# Reading a minibinder interface on cerato-platanin

A tryptophan in a surface loop is the landmark of this site on cerato-platanin, a fungal protein from Boletales. Facing it is a helical minibinder of 63 residues. Both the structures and the verdicts on binding come from computer models, so each is a prediction, not a measurement.

Target sequence: MKFTTVFVALATFSLHAFALNGPVEVTYNTIYDNPDTPLSATACSNGDNGLQTKGFQTLGDLPTFPFVGGIPGLTWNSPYCGSCWQLSYTSGTTTNTVYVTAVDGAWSFNLSQEAMDTLTGGLAVEKGTVTAVATQVDPSVCGM

Starting binder: NEERERKLREYKKELDKLMADKGELEERIPEETDPKKKKELKKMYQEVSEEAIEYVLLISALE

A model of the two together, with the target as the first chain:
């Protein structure tokens, strides 16, 4: 009896994009509402994938400002710098959707207050955090 | 002048520490299972993030 057992070691994948699609925690920080917030204060500053390298200097230079924020797993010079994310929030029978540009790292989808208020129908301060459904979309949807 | 240059070096050093702390918290918070500690880490993260912006603005004003 011949049998050949081939064990293929599964390569560990970066789960950042996979882990981010689906239910996510959304928070806000007003640093993302300020059009003068420098990209040098973010993980998407310099480097080949940074947004300063692409000619943006402040958050206000981005096409979707103030619909911008930090996302989990984004580190300095991440290929996710400038990525576009659909966020959908459902409360009762109402679903609101926004598109945000990733400009920073965070432990959550950490948005401008304006973006979170648009997502939640004005509940950013009251709730502090919500769960939304994130889906990565083509960067051109955010004008990137 | 030498005072401006000294402040600039100090602020850049503080910013580097804050950015390192911010990145460490970004990794720790998702892994923390104790709700009380996780809440404390989230508060620290907000404070570190806001302080980093203050230093970037101070540096920009001096450059």
């Amino acid at each position: 009896m011949k049998f050949t057992t081939v064990f293929v070691a599964l390569a560990t994948f970066s789960l950042h994009a996979f882990a981010l699609n689906g239910p996510v925690e959304v928070t806000y920080n007003t640093i993302y509402d300020n059009p003068d917030t420098p990209l040098s204060a973010t993980a998407c500053s310099n480097g080949d994938n940074g947004l300063q390298t692409k000619g943006f200097q402040t958050l206000g230079d981005l096409p979707t400002f103030p619909f911008v924020g930090g996302i989990p797993g984004l580190t300095w010079n991440s290929p996710y710098c400038g990525s576009c994310w659909q966020l959908s929030y459902t409360s009762g029978t109402t679903t609101n959707t926004v598109y945000v540009t990733a400009v920073d790292g965070a432990w959550s989808f950490n948005l401008s207050q304006e973006a979170m208020d648009t997502l939640t129908g004005g509940l950013a301060v009251e709730k502090g955090t919500v769960t939304a459904v994130a889906t990565q979309v083509d960067p051109s949807v955010c004008g990137m | 002048n030498e005072e401006r240059e000294r402040k600039l070096r100090e602020y850049k050093k503080e910013l580097d520490k804050l950015m390192a702390d911010k990145g460490e918290l970004e990794e720790r918070i998702p892994e923390e299972t104790d709700p009380k500690k996780k809440k404390e880490l989230k508060k620290m993260y907000q404070e570190v993030s806001e302080e980093a912006i203050e230093y970037v603005l101070l540096i920009s004003a001096l450059e």

That tryptophan is the target's W107, and binder residues I29, P30, K42 and Y45 gather around it. Each variant is made from, and compared with, the best design so far.

## The first helix and the target's D104 to W107 stretch

K22M with E26Y is expected to hurt. Originally, binder K22 forms a salt bridge with target D104 and hydrogen-bonds to the backbone of G105, while binder E26 rests on target G105 and A106. Methionine cannot make lysine's bonds, and tyrosine adds bulk, but the model finds no reliable placement and either mutation could be responsible.

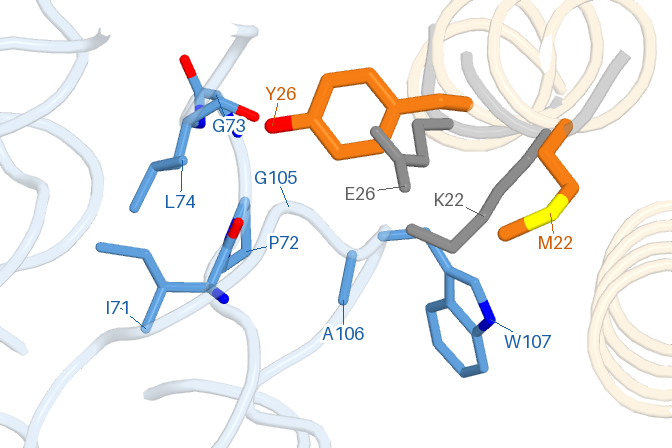
K22M and E26Y overlaid on the earlier pose near target G105 and A106, with old side chains gray, new ones orange and target residues blue. In every panel, a dashed line is a polar contact in that particular model; the text goes by what most predictions agree on, which may be fewer bonds.

E26L alone is computed to be strongly unfavorable. The binding mode becomes uncertain. Leucine is branched and nonpolar, which may suit the exposed backbone around target G105 and A106 poorly.

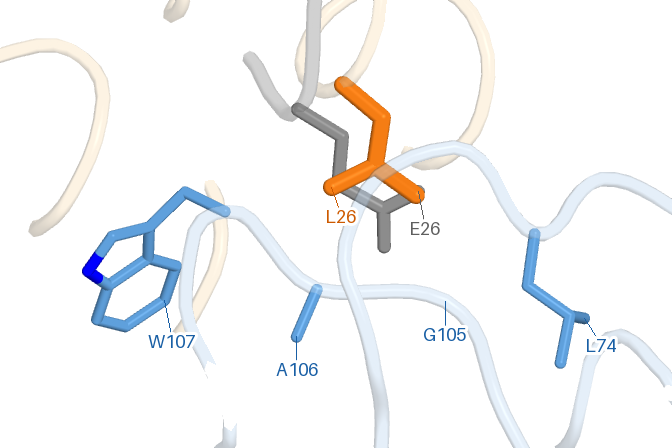
E26L beside target L74, G105 and A106.

K22N is expected to hurt badly. Asparagine is short and neutral, so it cannot reproduce the salt bridge to target D104. That loss is a plausible cause, although no dependable pose emerges to confirm it.

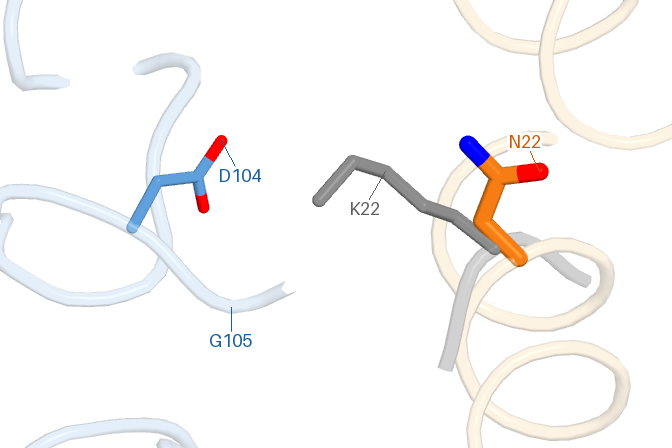
K22N overlaid on the earlier pose, with target D104 and G105.

Pairing E26Q with I29W is computed to be highly unfavorable. Glutamine keeps glutamate's shape without its charge, whereas tryptophan is much larger than the isoleucine lying against target W107. Crowding is possible, but the docking is too uncertain to tell.

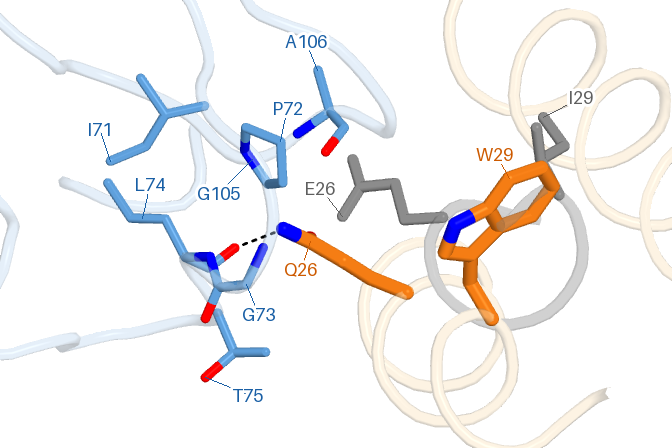
E26Q and I29W near target P72, L74 and A106.

M19V with E26T is also expected to hurt severely. Binder M19 only grazes target A41, and E26 covers G105 and A106. Both replacements are shorter and branch near the backbone, a shape that helices tend to dislike; neither can be placed with confidence.

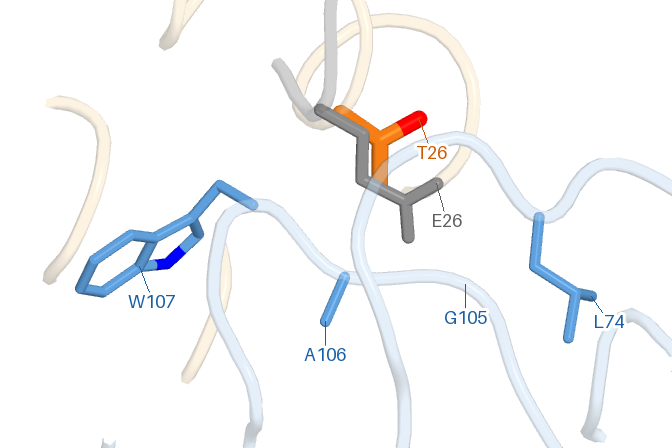
E26T beside target L74, G105 and A106.

## The second helix and the edges of the site

Q46M is computed to carry a large penalty. Binder Q46 merely brushes target N29, so the contacts do little to explain why the pose becomes unreliable. Its amide may matter more than that light touch suggests.

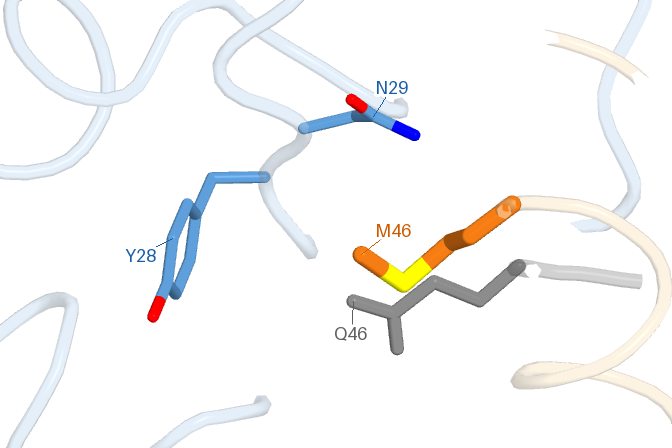
Q46M near target Y28 and N29.

The combination of P30W and Q46Y is expected to hurt greatly. Large rings replace both the proline against target W107 and the glutamine near target N29. The complex is left unresolved, and the two effects cannot be separated.

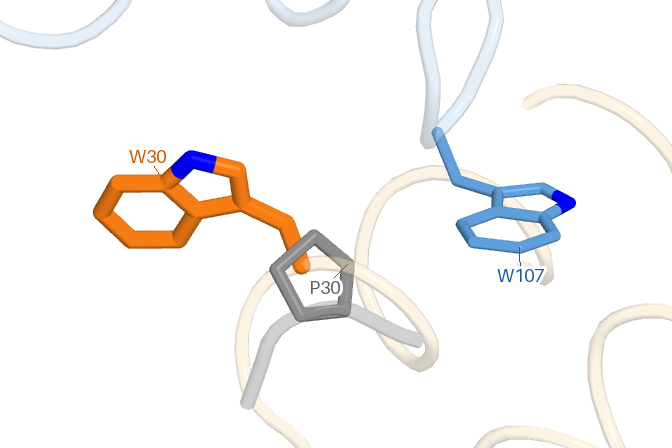
P30W overlaid on the earlier pose beside target W107.

E50S with V56L comes out as strongly unfavorable in the computation. Binder E50 has no lasting contact with the target, while V56 sits against target P38 and A41. Leucine may be too big there, though without a trustworthy pose the serine cannot be cleared.

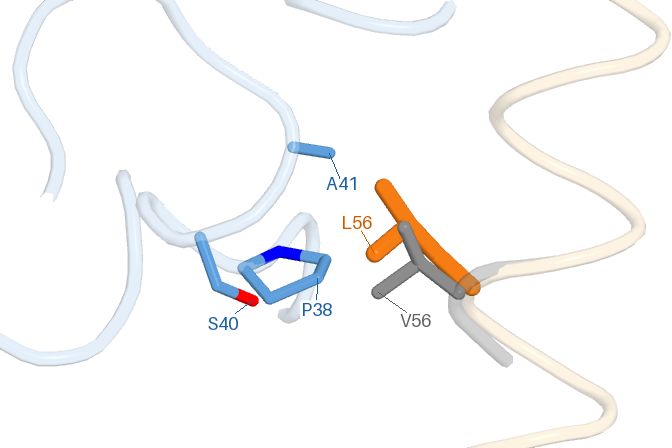
V56L overlaid on the earlier pose near target P38, S40 and A41.

## Where the two helices meet the target

E26V with Y45L is expected to hurt a great deal. Binder Y45 leans on target W107 and hydrogen-bonds to the G105 backbone, next to where E26 lies. Both new side chains are nonpolar, perhaps leaving that backbone without partners, and no clear binding mode survives.

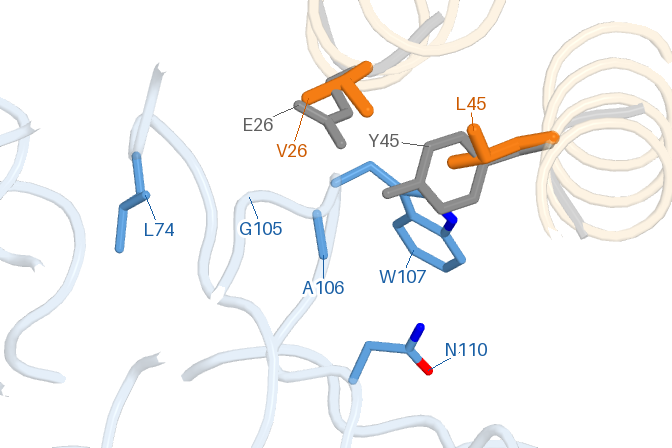
E26V and Y45L overlaid on the earlier pose near target G105, A106 and W107.

E26D with I29G is computed to be very unfavorable. Aspartate has less reach toward target G105 and A106, and glycine removes a side chain from W107 while probably loosening the helix. The model cannot settle on a placement.

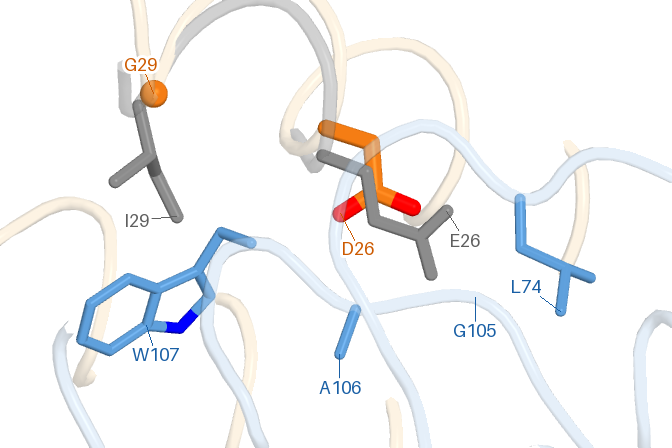
E26D and I29G overlaid on the earlier pose near target A106 and W107.

E26Q with V56A is expected to help greatly, and becomes the best design so far. Binder Q26 still covers target G105 and A106 and adds a hydrogen bond to the L74 backbone. An amide can donate to a backbone carbonyl, which a charged glutamate cannot. Binder A56 retains contact with target P38 and A41, and L57 now reaches P38, perhaps because the smaller neighbor lets the helix approach. Binder K22 loses its bond to G105.

Neither mutation is tested alone, so the credit is shared. Since E26Q also appeared alongside I29W, either that tryptophan caused the earlier setback or glutamine depends on A56.

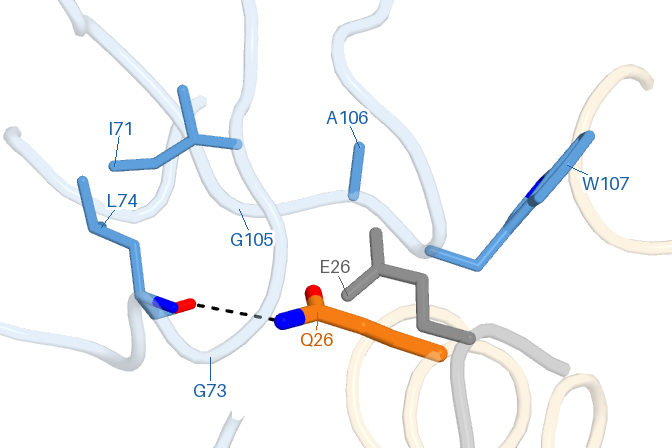
E26Q among target L74, G105 and A106.

G23Q is computed to be favorable and is carried forward. Glycine has no steady contact, whereas glutamine reaches from the first helix to lie against target T75; it may also steady the helix. Meanwhile binder K22 gains a hydrogen bond to the backbone of target A41, and Y45 slips off W107.

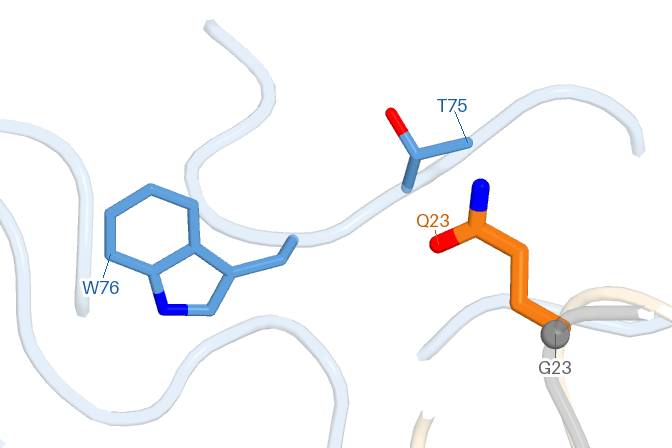
G23Q beside target T75 and W76.

P30M with L57K is expected to help, and both mutations are kept. The partners stay the same: binder M30 touches target W107, and K57 touches P38. Binder Y45 also returns to W107. Flexible methionine may fit the ring better than proline, and lysine can pack with its stem while exposing its charge to water, but their separate contributions are unknown.

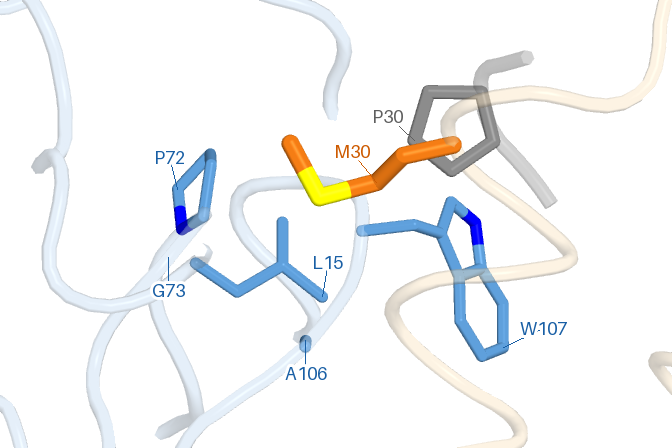
P30M near target P72 and W107.

## The patch around target P38

I53V with A56V is computed to be sharply unfavorable. Binder I53 spans target I31, T37 and P38, and A56 lies against P38. Trimming one while enlarging the other may spoil the fit, and the pose is no longer dependable. This agrees with a preference for a small residue at 56 without proving it.

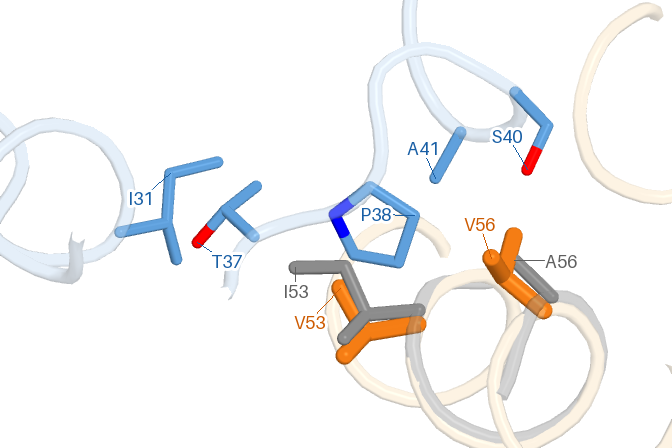
I53V and A56V overlaid on the earlier pose near target I31, T37 and P38.

K57Y is expected to make essentially no difference, so lysine stays. Tyrosine keeps the contact with target P38 and adds a hydrogen bond to the D36 backbone, while binder M30 picks up target P72. Additional contacts need not improve predicted binding.

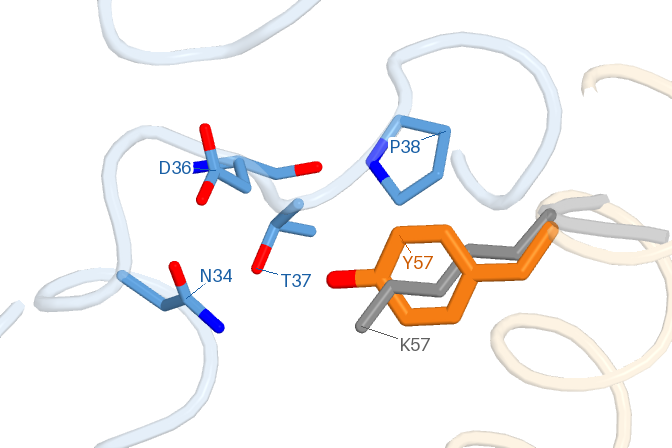
K57Y near target D36, T37 and P38.

## The contacts at target T75 and G105

Q23N with E27I is expected to hurt. The shorter asparagine only skims target T75, where glutamine rested against it. Binder position 27 has no stable contact before or after, so lost reach is the likelier explanation, though isoleucine could affect the helix.

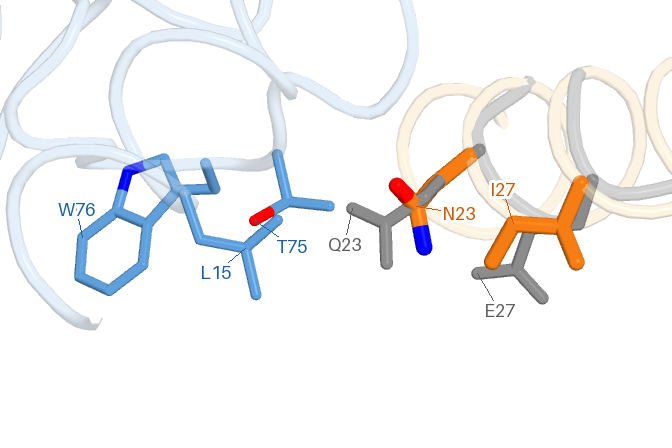
Q23N and E27I near target T75 and W76.

Y45N is computed to be heavily unfavorable. Asparagine keeps neither the hydrogen bond to target G105 nor the contact with W107, and the binder shifts. Binder Q26 also loses its hold on G105 and its backbone bonds to L74 and A106, suggesting that the tyrosine positions its neighbors.

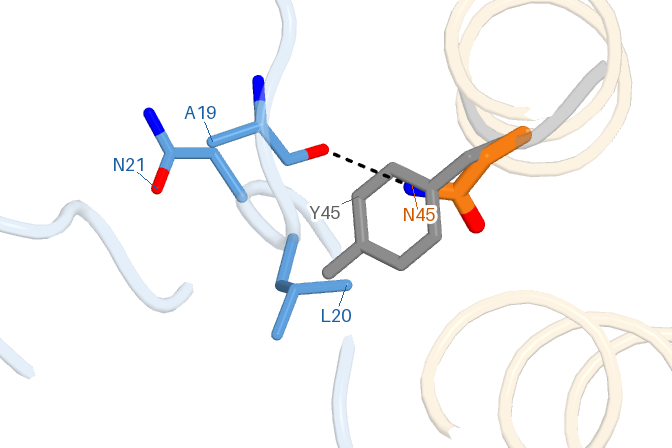
Y45N with the old binder overlaid on the new pose, near target A19, L20 and N21.

## What the target asks of a binder

The best design overall carries G23Q, E26Q, P30M, V56A and L57K. It is predicted to bind far better than the starting binder, with a confidently modeled interface.

Final binder: NEERERKLREYKKELDKLMADKQELQERIMEETDPKKKKELKKMYQEVSEEAIEYAKLISALE

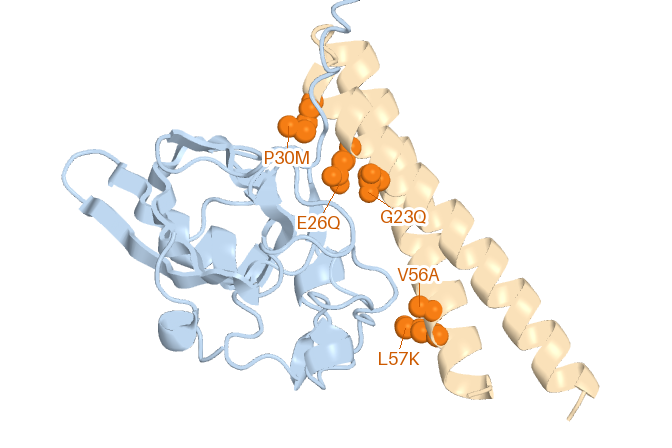
The final complex, with the target pale blue, the binder pale orange and side chains changed from the start as orange spheres.

The predictions favor surrounding target W107 with binder I29, M30, K42 and Y45. Tyrosine at 45 offers both a ring for packing and a hydroxyl for the G105 backbone.

Nearby, they favor long polar side chains: binder K22 for target D104 and the A41 backbone, Q23 for T75, and Q26 for the L74 and A106 backbones. Binder Q46, which hydrogen-bonds to target N29 in the final model, also appears worth keeping. At target P38, the preferred arrangement is isoleucine at 53 beside a small alanine at 56, with lysine or tyrosine serving equally at 57.

The clearest things to avoid, by these predictions, are asparagine at binder positions 22 or 45, leucine at 26 and methionine at 46. Tryptophan at 29 or 30, a shorter residue at 23 and extra bulk at 56 also look risky, though those warnings rest largely on paired mutations.